# Fitting a nanobody to a pentapeptide repeat protein

How can one binder satisfy a surface where acidic side chains lie close to cysteines, small polar groups and a tyrosine ring? Charges need partners when water is displaced, while nonpolar groups need a close fit. That is the problem posed by this site on a pentapeptide repeat-containing protein from Erwiniaceae.

Target sequence: MTQSLLDITLRDHKCWLRTQGKQGKRADFSFMKLEGASLCHADLRGAVLIGADLNDTDFSGADLRGAILTFASLKNACFADADLRQSNLQGANMTHAYLATALLDGADMKGMRTEGAKLPGKVVKREVCITVIGITLSKR

Starting nanobody: QVQLVESGGGLVRTGGSLRLSCAASGSISRNYIAKWYRQAPGLQREWIATIMRKGKASYASSVEGRFTGSRENEETVYLYLNNLEPEDTAVYYCEVIDRDEAETYWGQGTQVTVSS

Predicted structure:
Amino acid sequence: MTQSLLDITLRDHKCWLRTQGKQGKRADFSFMKLEGASLCHADLRGAVLIGADLNDTDFSGADLRGAILTFASLKNACFADADLRQSNLQGANMTHAYLATALLDGADMKGMRTEGAKLPGKVVKREVCITVIGITLSKR
Amino acid sequence: QVQLVESGGGLVRTGGSLRLSCAASGSISRNYIAKWYRQAPGLQREWIATIMRKGKASYASSVEGRFTGSRENEETVYLYLNNLEPEDTAVYYCEVIDRDEAETYWGQGTQVTVSS
């Protein structure tokens, strides 16, 4: 699926949300191949993504409240600042996914695979950061 | 702490091209995502590109086919802006998500101005 087709589907879904189902079409990506897609900042509330291939997908800032991601493959996906509250993540493969800043309250995570994933932690006091001049890259 | 520095902005005529770069002032792991945003005066910040690991990139439909994002040697992220139009005038920002360190960095932006 191209990014342009994805944008059209999301536009229809937004209409569906805004009109409480009277117009537009609920997004349904079940079993679709969406590897490497960008869904950042998308309004995906209540979207259906059952069994979708979403590996390497950018969900940064997406609103996924109530979304159905049951058995989706989400390896290496990025959920930075995404809202996954009340979502269904049963059996989802989150191997190496980035969830550290995601909201997960009320999400159903039974059977979710999390090897290498960065999960949300407890609230921690931040230290004051200082600017460092210089560039060093780590290969690991 | 790592700081991102965008560069390569400037004034260009319609139809022109620019190359923006985003470099880190410190160590960033290879397991990062780079993203580009822009903000025109009086408008909300707009996502324009995501460069995932291994050079996988996706683009907003407003720039698809004209802009190309790339990662080079894990040190610098580029955004190539081609066939620029006055509507592309904005401050361009990069964001880097270091997935191993669980850190997110933003640059201060670089101005792109496209004249008629």

All structures and binding effects here are inferred by computation, not measured. Numbering runs sequentially along each chain and follows no antibody scheme. Edits always refer to the binder, whose variable loops are CDR1, CDR2 and CDR3.

At the start, CDR1 meets target D58, S60 and C78, CDR2 faces target E35, D56 and D58, and CDR3 reaches target N76, Y98 and K118. Each variant is made from, and compared with, the best design so far. Its edits carry forward only where stated.

## The central aspartates and their neighbors

Problem: What follows from S27T+K35R+A102S?

Solution: The variant ranks worse than the start. Binder K35, in CDR1, originally forms a salt bridge with target D58 and a hydrogen bond to target S60, while the other edited residues only graze the target. Arginine keeps the charge, but its broader tip may fit poorly. No reliable pose emerges to check this.

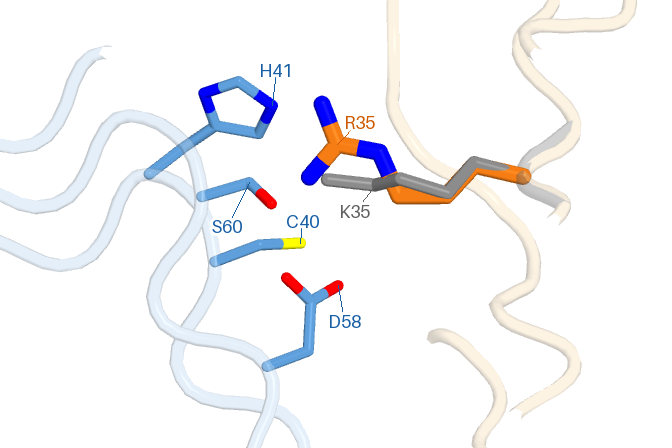
K35R is overlaid on the earlier pose near target C40, H41, D58 and S60, with the old side chain gray, the new one orange and target residues blue. Each close-up shows one of several predicted models, with close polar atoms joined by dashes; a bond that most other predictions lack is treated as absent in the text.

Problem: How does R53K+A102V fare?

Solution: Predicted affinity increases greatly, and both edits carry forward. In CDR3, V102 rests against target Y98 and A100, which alanine hardly reached. In CDR2, K53 preserves the salt bridge to target D56. The pose shifts, and binder D100 loses its backbone hydrogen bond to target K118. Added nonpolar packing is a plausible source of the gain, though neither edit is tested alone.

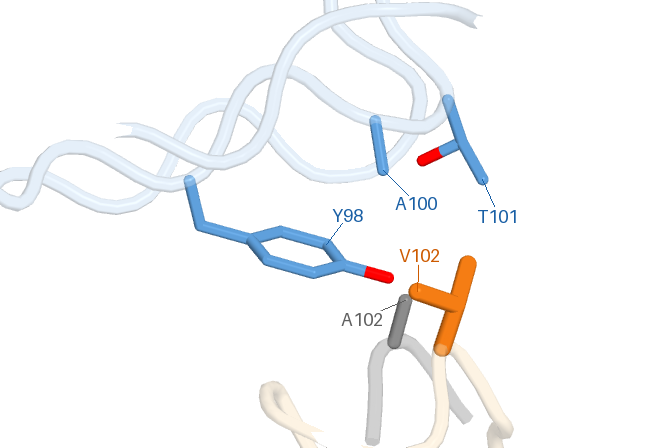
A102V is shown beside target Y98, A100 and T101.

Problem: What does I33M+R99M+V102A do?

Solution: The modelled interface deteriorates sharply. Binder M33 keeps contact with target C78 and adds target D58. Binder M99 still meets target Y98 but lacks arginine's hydrogen bond to the backbone of target N76. Alanine gives up valine's packing against target Y98 and A100, so the CDR3 losses may outweigh the added contact.

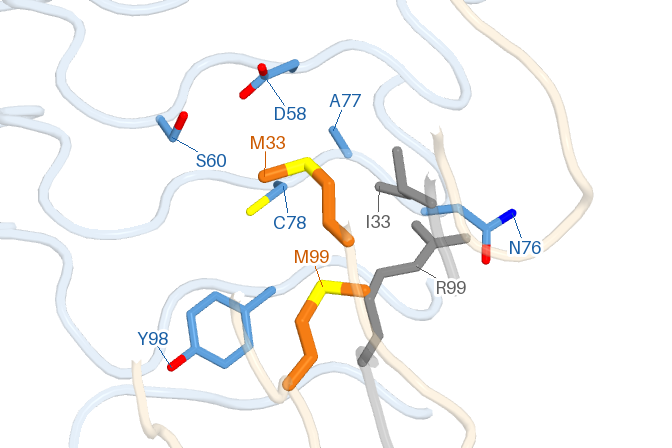
R99M and I33M appear with target D58, N76, C78 and Y98.

Problem: Where does M52N+R99K+V102A rank?

Solution: It ranks far lower and has no dependable pose. In the best design so far, binder M52 lies against target D56 and D58, while binder R99 and V102 both contact target Y98. Shrinking all three side chains may remove too much contact surface.

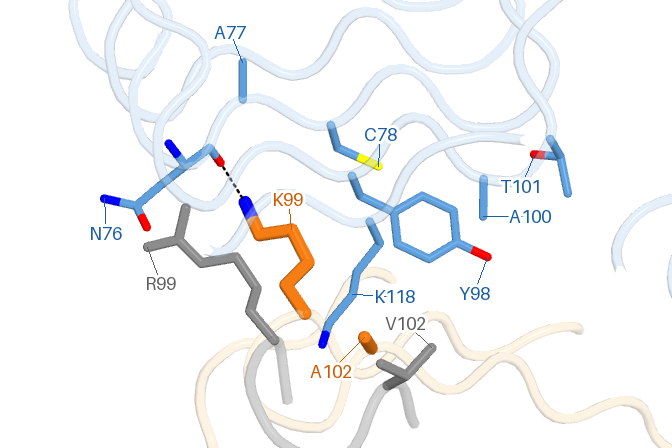
R99K and V102A are shown near target N76, Y98, A100 and K118.

Problem: What is the effect of K35I+T50N+D100S?

Solution: These edits are predicted to destabilize the complex severely. Binder K35 and T50 both made polar bonds to target D58, whereas binder D100 only brushed target K118. The new geometry is uncertain, but isoleucine cannot supply lysine's charge, and asparagine may not reproduce threonine's hydrogen bond.

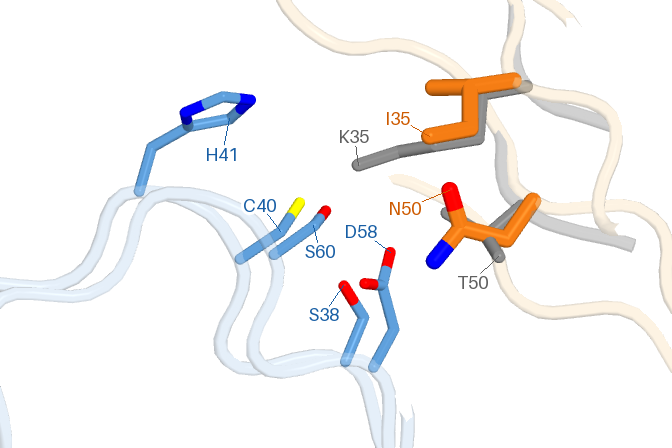
T50N and K35I are laid onto the earlier pose beside target S38, C40, D58 and S60.

Problem: How does M52F+R99M+V102A compare?

Solution: It ranks much worse, and its placement is unresolved. A rigid ring replaces the flexible methionine against target D56 and D58. The CDR3 edits remove the arginine that bonded to target N76 and the valine beside target Y98 and A100. Either region could account for the decline.

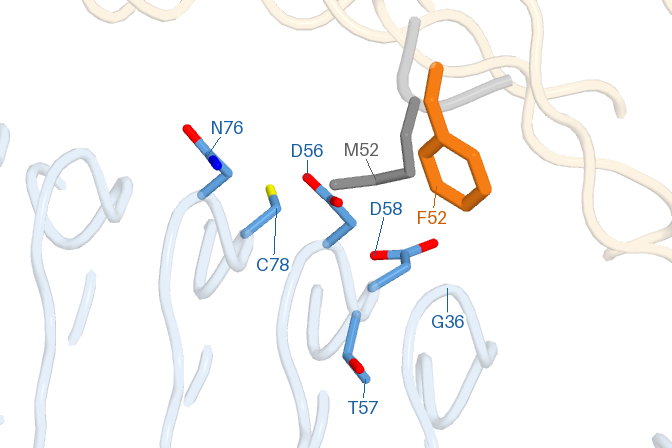
M52F is superposed on the earlier pose near target G36, D56 and D58.

Problem: What happens with S58G+Y59E+I97F?

Solution: Predicted affinity decreases steeply. Binder S58 and Y59, in CDR2, had only marginal contacts, while binder I97 sat against target A80 and Y98. Phenylalanine might crowd that spot, and glutamate adds negative charge facing an acidic target. Without a trustworthy pose, both ideas remain conjecture.

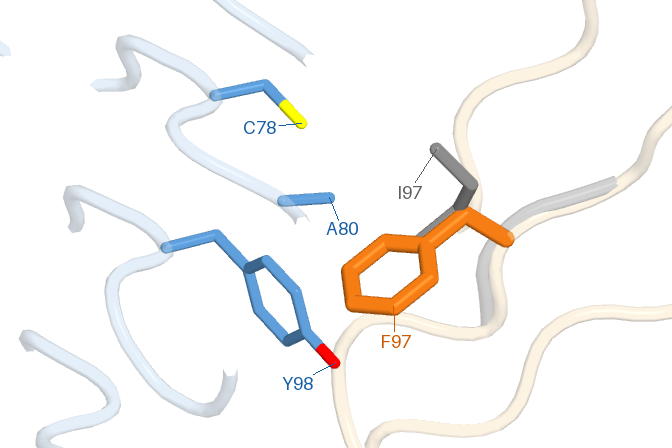
I97F is placed on the earlier pose among target C78, A80 and Y98.

## The surface around target C78 and Y98

Problem: What comes of M52N+K53R+R99M?

Solution: The modelled interface improves, and all three edits are kept. Binder M99 packs against target C78 as well as Y98. Binder R53 holds the salt bridge to target D56 and also lies against target N76, while binder N52 retains only glancing contacts.

Nearby, binder K54 gains a salt bridge to target D56, and binder K56 trades its salt bridges for a hydrogen bond to the backbone of target E35. Binder K35 gains packing with target C40, while binder V102 loses it with target A100. M52N and R99M previously appeared alongside V102A, which suggests that their value depends on the accompanying edits.

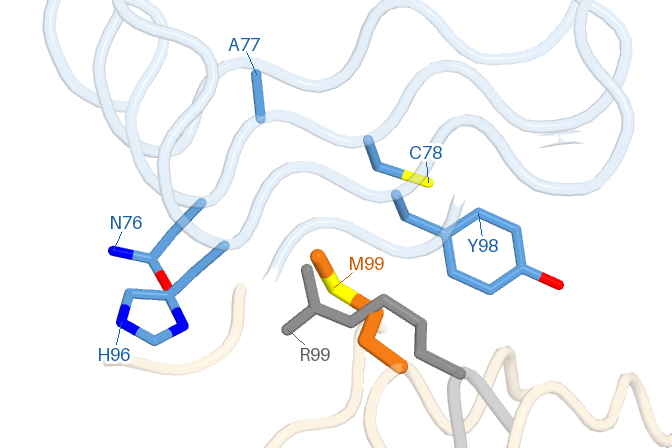
R99M is shown with target N76, C78, H96 and Y98.

Problem: How does the complex respond to I33V+S58R?

Solution: The variant ranks far lower. Binder R58 gains a salt bridge to target D7 and contacts with target S38 and C40, but the pose moves. The shorter V33 no longer reaches target D58, binder K35 loses its salt bridge to that aspartate, and binder Y37 loses its hydrogen bond to target H41. The new bonds seem a poor exchange for the central ones.

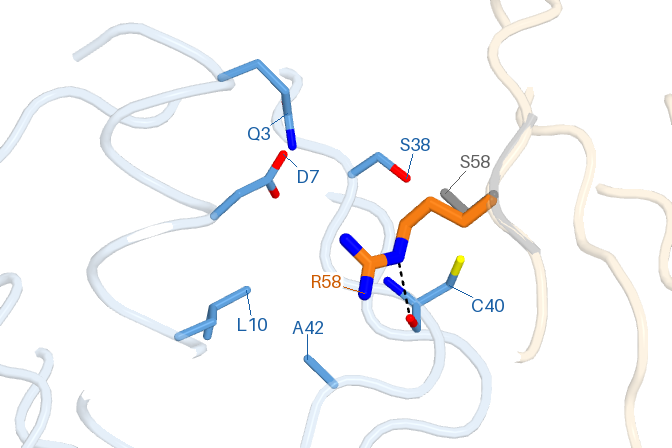
S58R appears near target D7, S38 and C40, with the old binder laid onto the new pose.

Problem: What is predicted for I97V+E103L?

Solution: The modelled interface deteriorates greatly. Binder V97 keeps target Y98 but loses target C78. Binder V102 slips off target Y98 and K118 onto A100. Although L103 finds target K139, that contact apparently cannot offset looser packing elsewhere in CDR3.

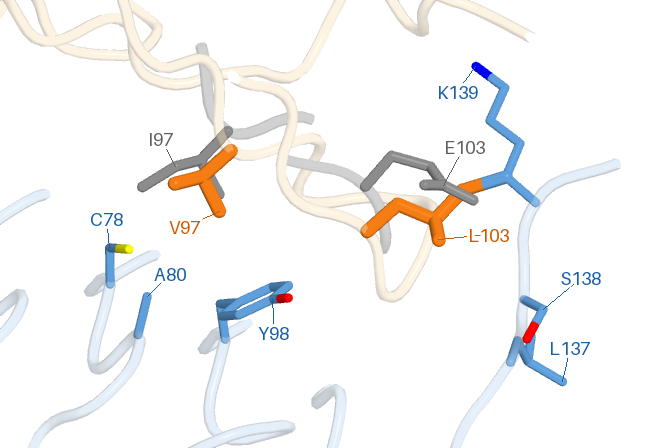
I97V and E103L are drawn with target C78, A80, Y98 and K139.

Problem: Where does I33M+M99F+D100L stand?

Solution: It ranks about the same and is not adopted. Binder M33 still meets target D58 and C78, F99 still covers target C78 and Y98, and L100 only skims target K118. Binder R53 swaps its salt bridge with target D56 for a hydrogen bond to the backbone of target H96, and some CDR3 packing is lost. Binder positions 33 and 99 appear to tolerate other large nonpolar groups.

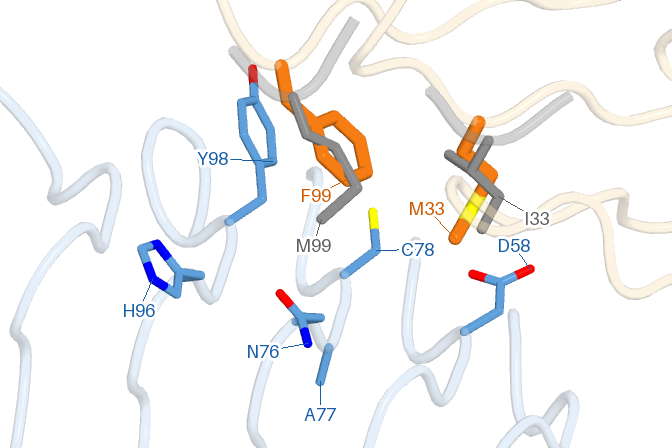
M99F and I33M are shown beside target D58, C78, H96 and Y98.

Problem: What does K35Y+D100Y bring?

Solution: It brings a large decrease in predicted affinity, with no convincing pose. Binder D100 had little contact to lose, whereas K35 engaged target C40, D58 and S60. Replacing that flexible cation with a bulky neutral ring is the likelier cause.

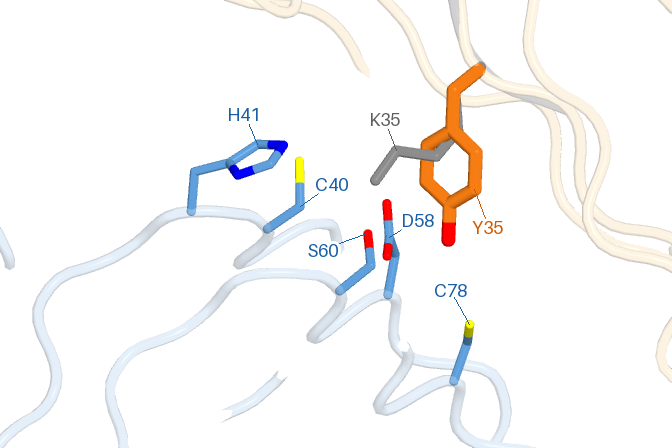
K35Y is overlaid on the earlier pose near target C40, H41, D58 and S60.

Problem: How does Y32R+I33L+E103K rank?

Solution: It ranks higher and becomes the best design so far. Binder L33 contacts target D58 and C78 as isoleucine did, position 32 has no stable target contact before or after, and position 103 still only grazes target Y98. The contacts do not explain the gain, although added positive charge might suit this acidic site.

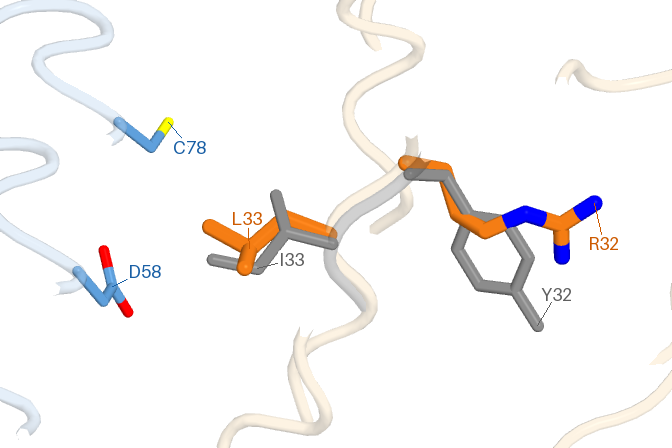
I33L and Y32R appear with target D58 and C78.

Problem: What results from L33V+M99S?

Solution: The pair is predicted to destabilize the complex strongly. Binder L33 and M99 both lay against target C78, also reaching target D58 and Y98 respectively. Shorter side chains probably leave this patch poorly covered, though the variant cannot be placed reliably.

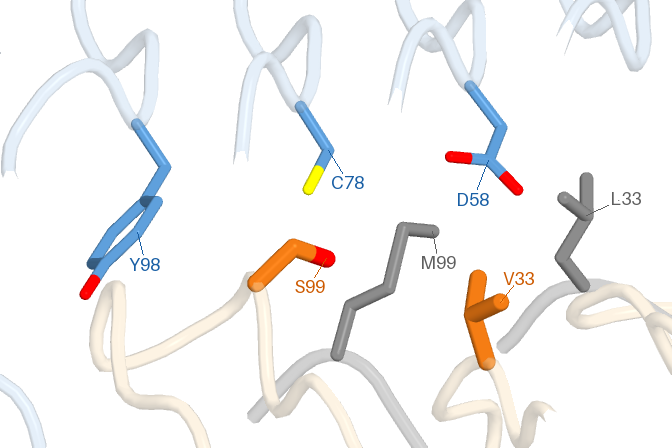
M99S and L33V are shown near target D58, C78 and Y98.

Problem: How does K35L+Y59W+I97A perform?

Solution: It ranks far worse and yields no credible pose. Leucine cannot make lysine's polar bonds to target D58 and S60, and alanine removes most of the side chain that met target Y98. Tryptophan adds bulk where tyrosine scarcely reached target Q3. Their separate costs are unknown.

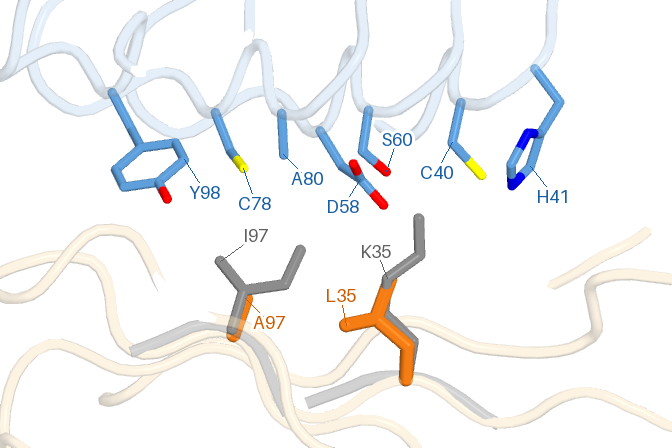
K35L and I97A are set on the earlier pose beside target D58, S60, C78 and Y98.

## The flanks and the polar center

Problem: What changes with S58F+Y59L+V102Y?

Solution: Predicted affinity decreases markedly. Binder F58 gains packing across target G36, A37 and S38, while L59 stays marginal. Binder Y102 bonds to the backbone of target L119 but gives up valine's contact with target Y98. Binder K54 also loses packing with target D56, and binder K56 its hydrogen bond to target E35. These losses may matter more than the contacts gained.

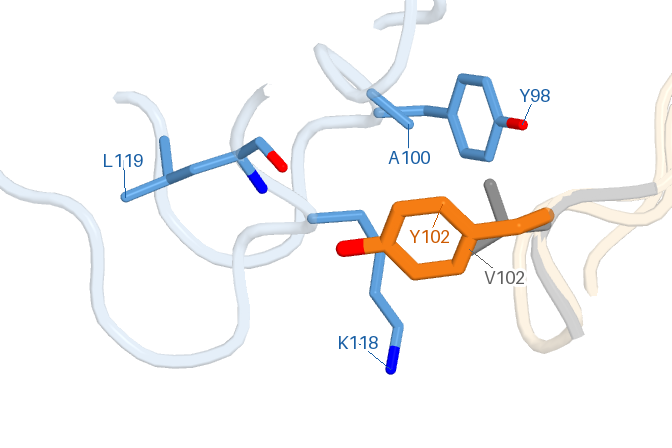
V102Y is drawn with target Y98, A100, K118 and L119.

Problem: What is the outcome of K35R+D100A?

Solution: The modelled interface deteriorates severely. Binder R35 pairs with target D81, abandoning target C40, D58 and S60. The pose shifts, and binder Y37 leaves target H41. Binder A100 remains as marginal as the aspartate it replaces, so lysine's shape seems to matter along with its charge.

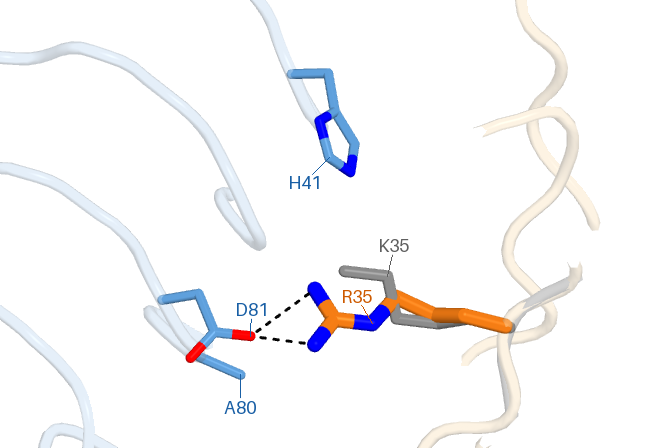
K35R appears near target H41, A80 and D81, with the old binder laid onto the new pose.

Problem: How does S58H+I97P fare?

Solution: It ranks much lower, with no well-defined pose. Binder S58 only brushed target G36 and S38, and histidine may be too large there. Proline replaces the isoleucine against target Y98 and could also distort CDR3 by restricting its backbone.

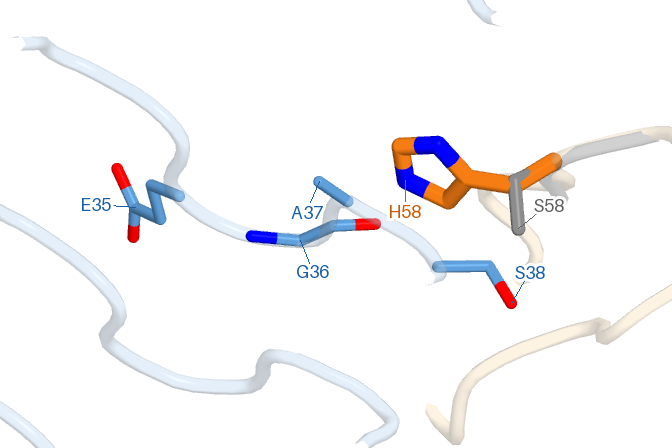
S58H is superposed on the earlier pose beside target E35, G36, A37 and S38.

## The whole interface

The best design overall comes from the Y32R+I33L+E103K variant. It differs from the start by Y32R+I33L+M52N+R99M+A102V+E103K, ranks far higher, and has a confidently predicted interface.

Final sequence: QVQLVESGGGLVRTGGSLRLSCAASGSISRNRLAKWYRQAPGLQREWIATINRKGKASYASSVEGRFTGSRENEETVYLYLNNLEPEDTAVYYCEVIDMDEVKTYWGQGTQVTVSS

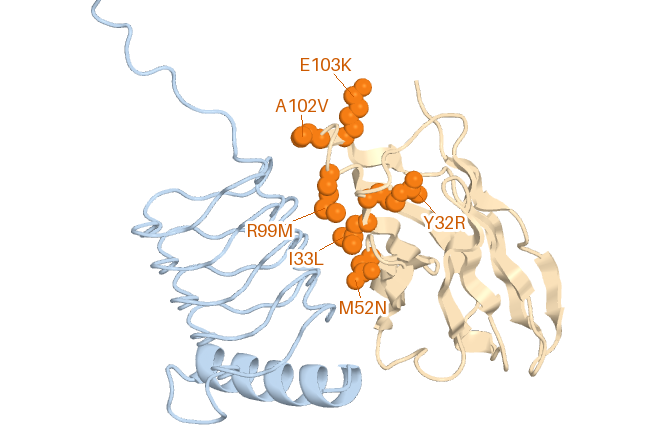
The whole final complex shows the target in pale blue and the binder in pale orange, with side chains that differ from the start as orange spheres.

At the polar center, the predictions favor lysine at binder position 35, bonded to target D58 and S60, with binder T50 also bonding to that aspartate. Binder R53, K54 and K56 supply positive charge and hydrogen bonds around target E35 and D56. Framework residues Y37, W47 and S61 meet target H41, C40 and D7 respectively, though no edit tests them.

Around target C78 and Y98, the predictions favor nonpolar side chains of suitable size: leucine at binder position 33, isoleucine at 97, methionine at 99 and valine at 102. Isoleucine or methionine at 33 and phenylalanine at 99 also appear tolerable.

They disfavor replacing binder K35, even with arginine, changing I97 or V102, shortening position 33 to valine or 99 to serine, and enlarging binder S58. Because every variant combines edits, these preferences are inferences from recurring patterns. The broadest is to avoid gaining contacts at the rim at the expense of those with target D58 and Y98.